# Side-chain requirements of a minibinder against a RuvABC endonuclease subunit

The target is the Holliday junction resolvasome RuvABC endonuclease subunit from *Dysgonomonas*.

Target sequence: MKIRAAFDVGKDGAFVVFRDEKPIEKTVMPTVGNQIDLTLIRDILRKYDCENIHVVIEDVHAIFGAAAKSTFNFGWSLGILEGMLAGMGIPYTKVAPKVWQKEMWQGVSPVYKSGKAIDTKATSLIAAKRLFPNEDLRKSGRATLPHDGIVDALLMAEYCRRKF

Starting minibinder sequence: QEEEREEARRVRNALFDEILRLEEEEESTSEEARAETFAFFQSVALEFLEAVRRGALEEFFRRTIREFRELRRRRRRR

The two are predicted to dock like this:
């Protein structure tokens, strides 16, 4: 049994867990206020901790243009998650966005915004639908649209499955 | 358990508010300074987890504010 997981800690974050080749959980990051829920994250990590586990978290260093408090929250959430993984002895790797995107977007023509910048959310959604056409990408059964955090976490968890 | 979680939340919020106040005392903040503050919060989150475990949140708060003031002092020398 092989557990591979990823956490997207950003604004609309999520986590995804694979057992072998199958995603067995896709869930919005638990929060209280604007902070990740420490107890619930610990319980999630304990639930899936096993002798053959690896976790990917995104290696993000700066958020320019964001409000100061949002910057504090993002840095704090990343530190909390990394600290829990390290303290629990769970193997993990920090991966830059461009690195996992390059792998996961193979075979997908990038979508562009009107200003010629790549629309990373749209491109990732196409990649996720291509790789996992039968997976529900919504945050809940009541939602009508895919959830950006779940899409990103799903791709990062698949990246984790491929590389570790 | 509920009281301990509420105290941890209060201490975290107080820390954020005090550091935000200190950042606002600077009339402008460079991208480098913002990145340093991001990294600071990332690093002290680990110490916060330990402080929660040991019940040492007041000591953590005071030490962390002192460390942030030192970070700002080093910025001004550059």

All structures and effects on binding described here are a prediction model's estimates, presumably reasonable but never measured.

## The contact around target G75 and L78

As long as D17E/E23F/F38Y is included, the binder is predicted to fall far short of the starting design. Originally, F38 on binder helix 2 lies against target V60, H61, T71, F74, G75 and L78, while on helix 1 E23 grazes target F72 and D17 has no steady partner. The mutant cannot be placed reliably, so contacts offer no explanation.

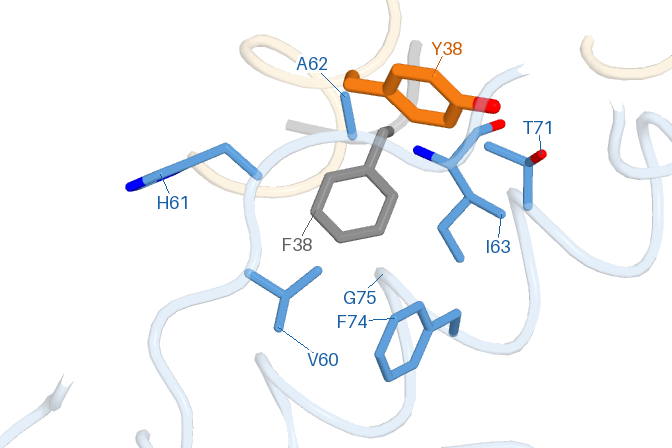
F38Y overlaid on the starting pose near target V60, H61 and F74, with the old side chain gray, the new one orange and target residues blue. Here and below, any dashes link polar atoms that lie close in one sampled model; only those that persist from model to model count as bonds in the text.

R12L/I19L/F38Y appears to improve predicted binding greatly, and this mutant becomes the working design. In a shifted pose, binder Y38 meets target F64, L78 and G79 and hydrogen-bonds to E82, which phenylalanine's side chain cannot do. On helix 1, L12 keeps target W76 and trades Q35 for the nonpolar L38, whereas L19 loosens its contact with target F72. Binder R5 gains a salt bridge to target D43. The new hydroxyl and the better hydrophobic match may both help, but neither is isolated.

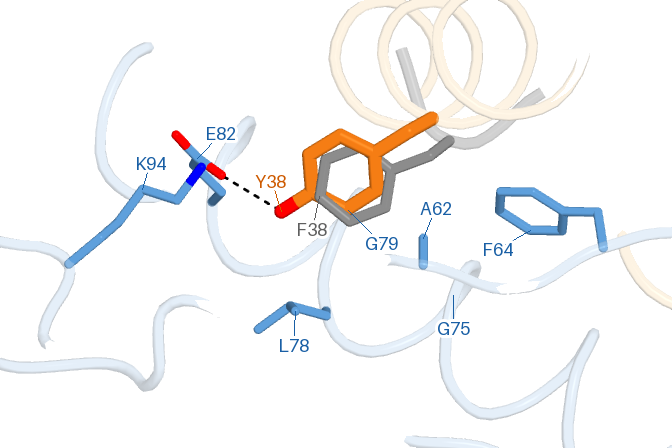
F38Y near target F64, L78 and E82, with the old binder overlaid on the new pose.

## The surface around target F72 and W76

According to the prediction, R9H/F41M/F48A makes the binder much worse at holding the target. Binder H9 lacks arginine's salt bridge to target D37. On helix 2, M41 keeps target F72, G75 and W76 but loses F64 and G79, and A48 no longer reaches target L38. The pose shifts, plausibly because a charge and two aromatic rings disappear together.

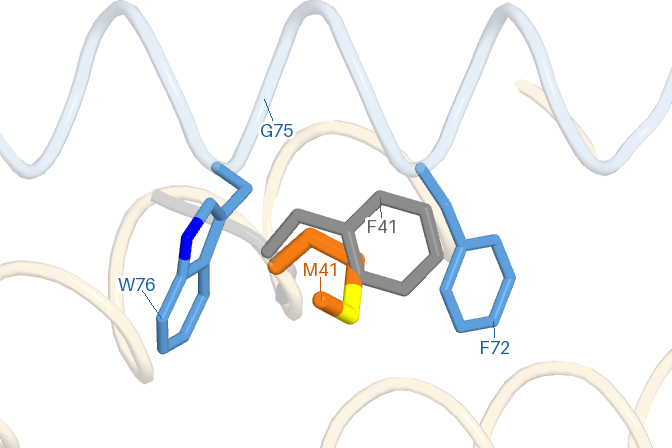
F41M beside target F72, G75 and W76, with the old binder overlaid on the new pose.

What is modeled next is A8R/L15Y/F48W, and it appears to impair binding severely. In the working design, A8 skims target T39, L15 rests on target W76 and F48 on target L38. Every replacement is larger, suggesting crowding, although no dependable pose emerges to confirm this.

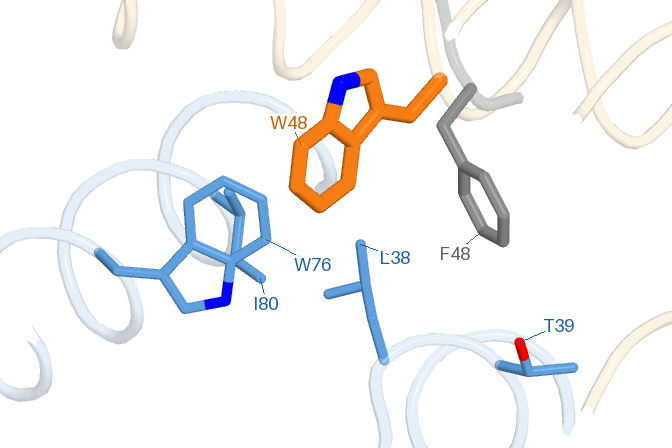
F48W superimposed on the earlier pose, near target L38, T39, W76 and I80.

The binder is changed by D17E/Y38E/F41Y, and a large predicted impairment follows. Binder E38 loses tyrosine's packing and its hydrogen bond to target E82, which may repel the new carboxylate. Y41 retains most of phenylalanine's contacts. New hydrogen bonds from binder E17 to target N34 and from binder Q42 to target E82 evidently do not compensate.

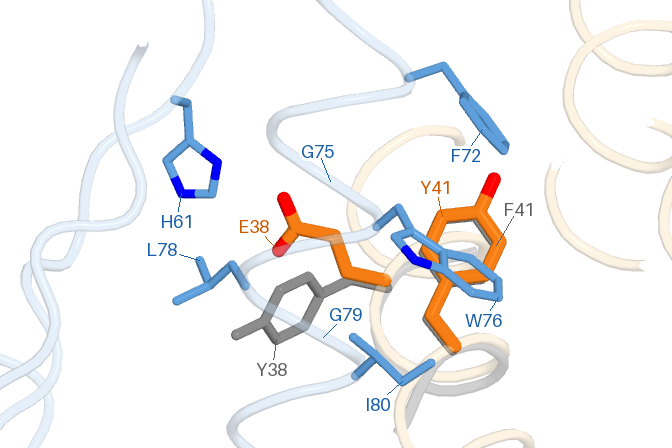
F41Y and Y38E among target F72, W76, L78 and G79.

With F16T/R34M/Y38N included, the binder is expected to underperform the working design by a wide margin. Binder T16 keeps target Q35 and W76 but gives up F72 and N73, while M34, like arginine, touches target F64. The short N38 only brushes target G75 and G79 and misses E82. Lost reach on either helix could account for the result.

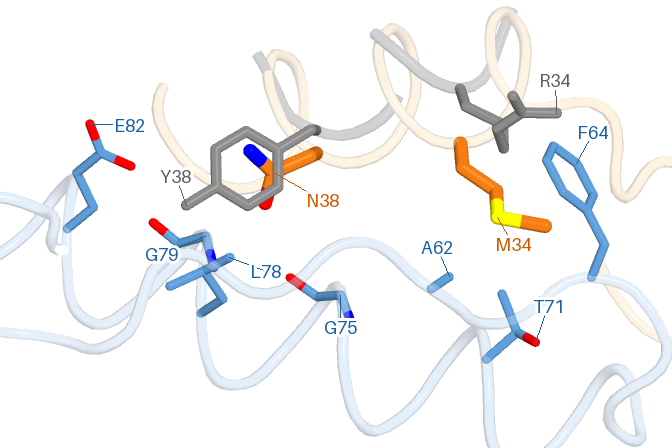
Y38N and R34M with target F64, G75, G79 and E82.

L15Q/F41Y/L46V appears to weaken predicted binding sharply. Binder L15 and F41 both normally cover target W76, whereas L46 barely reaches target G83, A86 and G87. Added polarity beside the tryptophan may be costly, but the mutant's placement is too uncertain to tell.

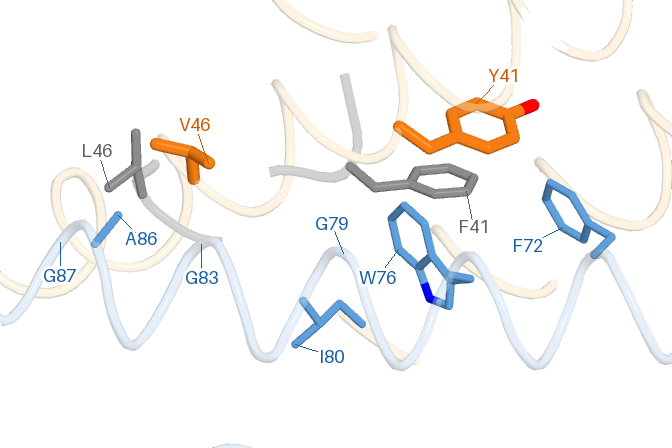
F41Y and L46V with target F72, W76, G83 and G87.

According to the prediction, E27V/Y38F/F41L leaves the binder far less able to hold the target. Binder loop position 27 makes no lasting contact in either form. F38 settles against target A62 and G75 without the E82 hydrogen bond, and L41 retains only target F72 and W76. This fits a role for both the hydroxyl at 38 and the ring at 41, without separating them.

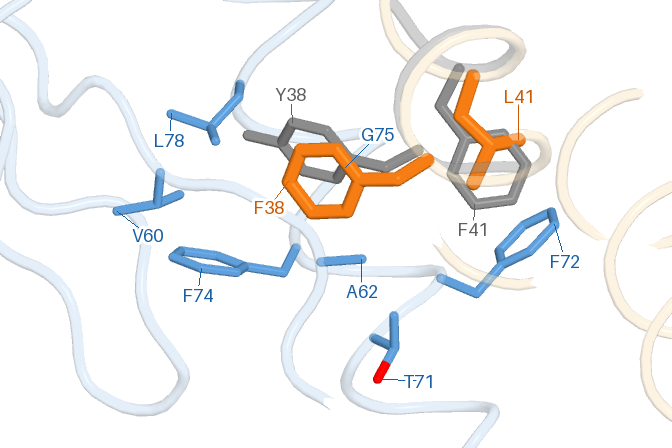
Y38F and F41L near target A62, F72 and G75, with the old binder overlaid on the new pose.

The modeled change here is R5E/F41L/Q42A, and it appears to impair binding heavily. Binder R5 had paired with target D43, which glutamate would be expected to repel. The other mutations remove the ring at 41 and shorten a side chain lying along target G79, E82 and G83. Without a trustworthy pose, the cause remains conjectural.

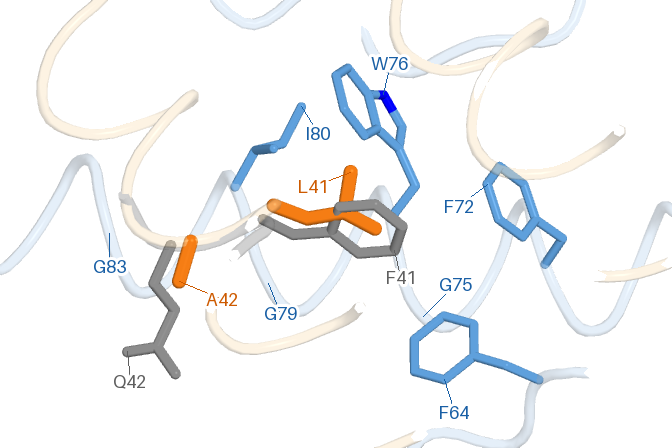
F41L and Q42A superimposed on the earlier pose, near target F72, W76, G79 and G83.

The binder receives L20N/F41Y/Q42V, and the computed consequence is weaker binding. Binder N20 keeps target F72 but loses K69, Y41 loses target F64, and V42 touches the same residues as glutamine. Binder L12 also leaves target W76, so reduced hydrophobic packing may contribute. The setback is milder than in the earlier F41Y mutants, suggesting that the accompanying mutations matter.

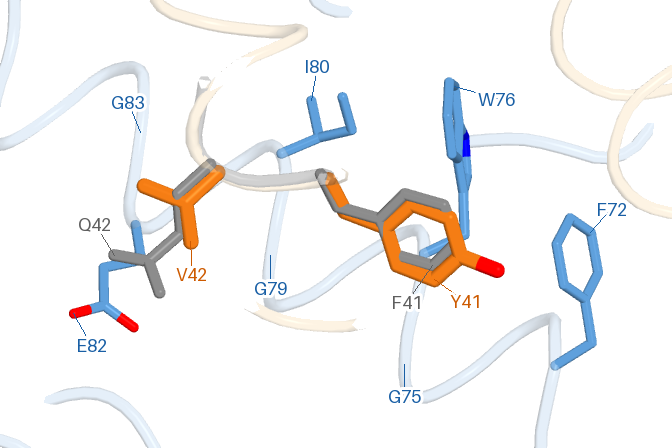
F41Y and Q42V against target F72, W76, G79 and E82.

## Helix 1 and the target loop around Q35

As long as it carries L15V/F16L/L20Y, the binder is predicted to trail the working design badly. The mutations shrink binder L15 and F16, both on target W76, and enlarge L20, which lies against target K69 and F72. The model finds no convincing arrangement, so a mismatch of shape is only a possibility.

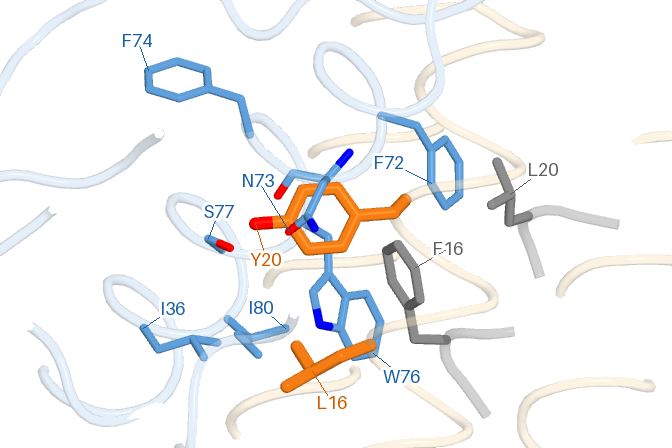
F16L and L20Y superimposed on the earlier pose, near target F72, N73 and W76.

F16K/E23D/L46I appears to improve predicted binding, and all three mutations enter the working design. Like phenylalanine, binder K16 lies against target Q35, F72 and W76, but it adds hydrogen bonds to N73 and the N34 backbone. Lysine's aliphatic stem and polar tip plausibly suit this boundary between aromatic and polar surfaces. Credit may be shared, however, since D23 stays on target F72, I46 sits more firmly on target G83, and binder L12 and N13 gain hydrogen bonds to target Q35.

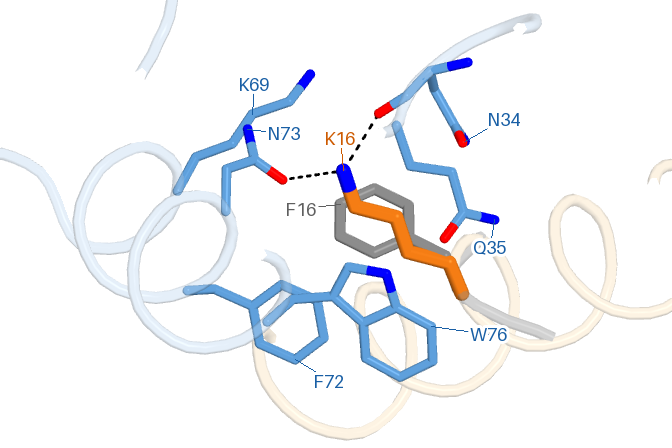
F16K among target N34, Q35, F72, N73 and W76.

In the prediction, R9L/L12Y/E31K makes the binder much poorer at holding the target. Leucine cannot reproduce the salt bridge from binder R9 to target D37, and tyrosine may be too bulky where L12 meets target Q35, L38 and W76. Binder E31 had only glancing contact with target H61 and F64. The mutant's position is unresolved, leaving these explanations tentative.

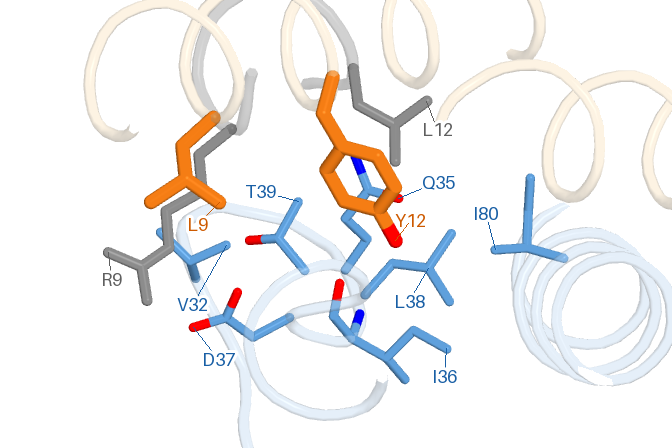
L12Y and R9L superimposed on the earlier pose, near target V32, Q35, D37 and L38.

## The patch around target E82 and G83

What is modeled in this case is D17E/D23F/Q42K, and it appears to leave binding essentially unaffected, so the working design is retained. Binder position 17 still lacks a steady partner, F23 adds target A68 to its F72 contact, and K42 preserves glutamine's packing while forming a salt bridge with target E82. The contacts do not explain why these additions bring no net gain.

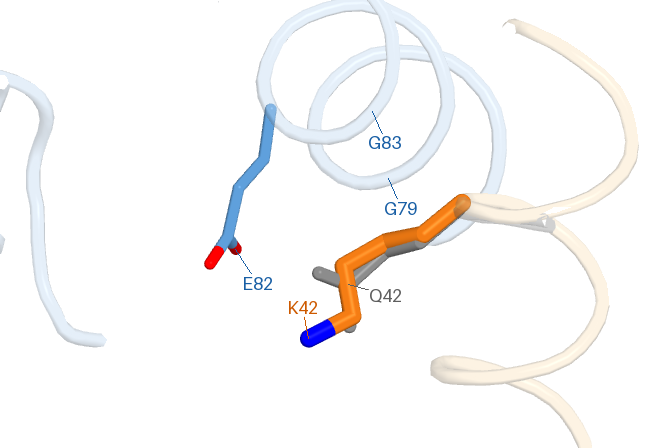
Q42K beside target G79, E82 and G83.

The binder is changed by R9L/L20Q/Q42H, and what follows is a steep loss of predicted binding. The charge facing target D37 is again removed, a polar residue replaces the leucine on target K69 and F72, and a rigid ring replaces the glutamine along target G79, E82 and G83. No reliable complex results. Both R9L mutants fare poorly, which implicates the salt bridge without isolating it.

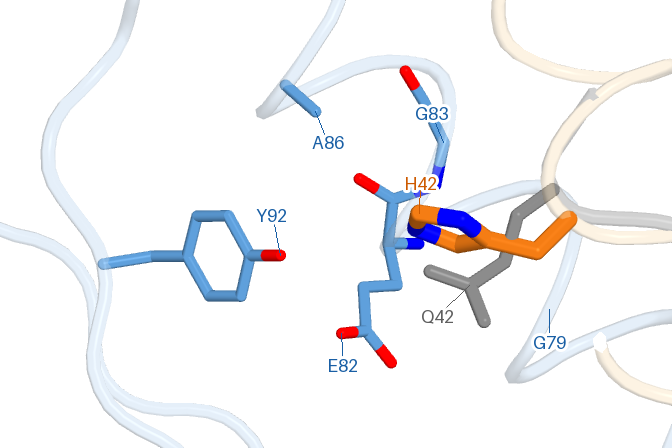
Q42H superimposed on the earlier pose, near target G79, E82, G83 and A86.

## The interface as a whole

The best design combines R12L/I19L/F38Y with F16K/E23D/L46I. Its interface is modeled with confidence, and it is predicted to bind far better than the starting design.

Final sequence: QEEEREEARRVLNALKDELLRLDEEEESTSEEARAETYAFFQSVAIEFLEAVRRGALEEFFRRTIREFRELRRRRRRR

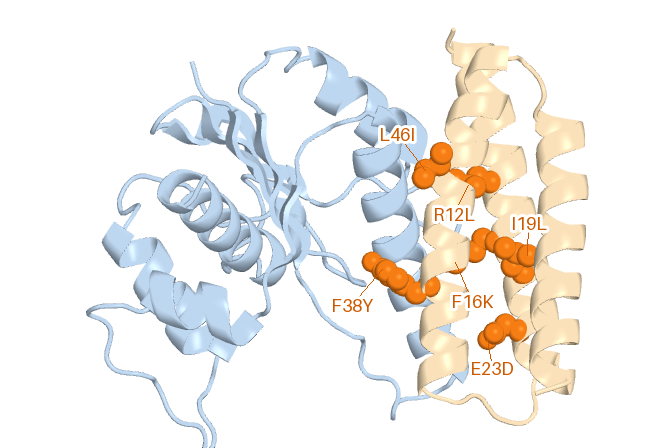
The final complex, with the target pale blue, the binder pale orange and side chains that differ from the start as orange spheres.

The predictions favor two helices that cover the target's F72 and W76 and its glycine-rich helical face, with polar contacts around the margin. Because mutations always come in groups, preferences at single positions are inferences.

On binder helix 1, the favored residues are arginines at 5 and 9, opposite target D43 and D37, and leucines at 12 and 20, against target L38 and F72 respectively. Position 16 suits lysine, long enough both to cross the aromatic surface and to hydrogen-bond beyond it. On helix 2, tyrosine at 38 reaches target E82, phenylalanine at 41 lies over target F72, G75, W76 and G79, and phenylalanine at 48 meets target L38. Binder positions 17, 23 and 42 allow some variation, although this depends on the rest of the design.

The predictions disfavor combinations that remove either arginine, replace Y38 or F41, substitute alanine or tryptophan at 48, or put tyrosine at 12, 15 or 20.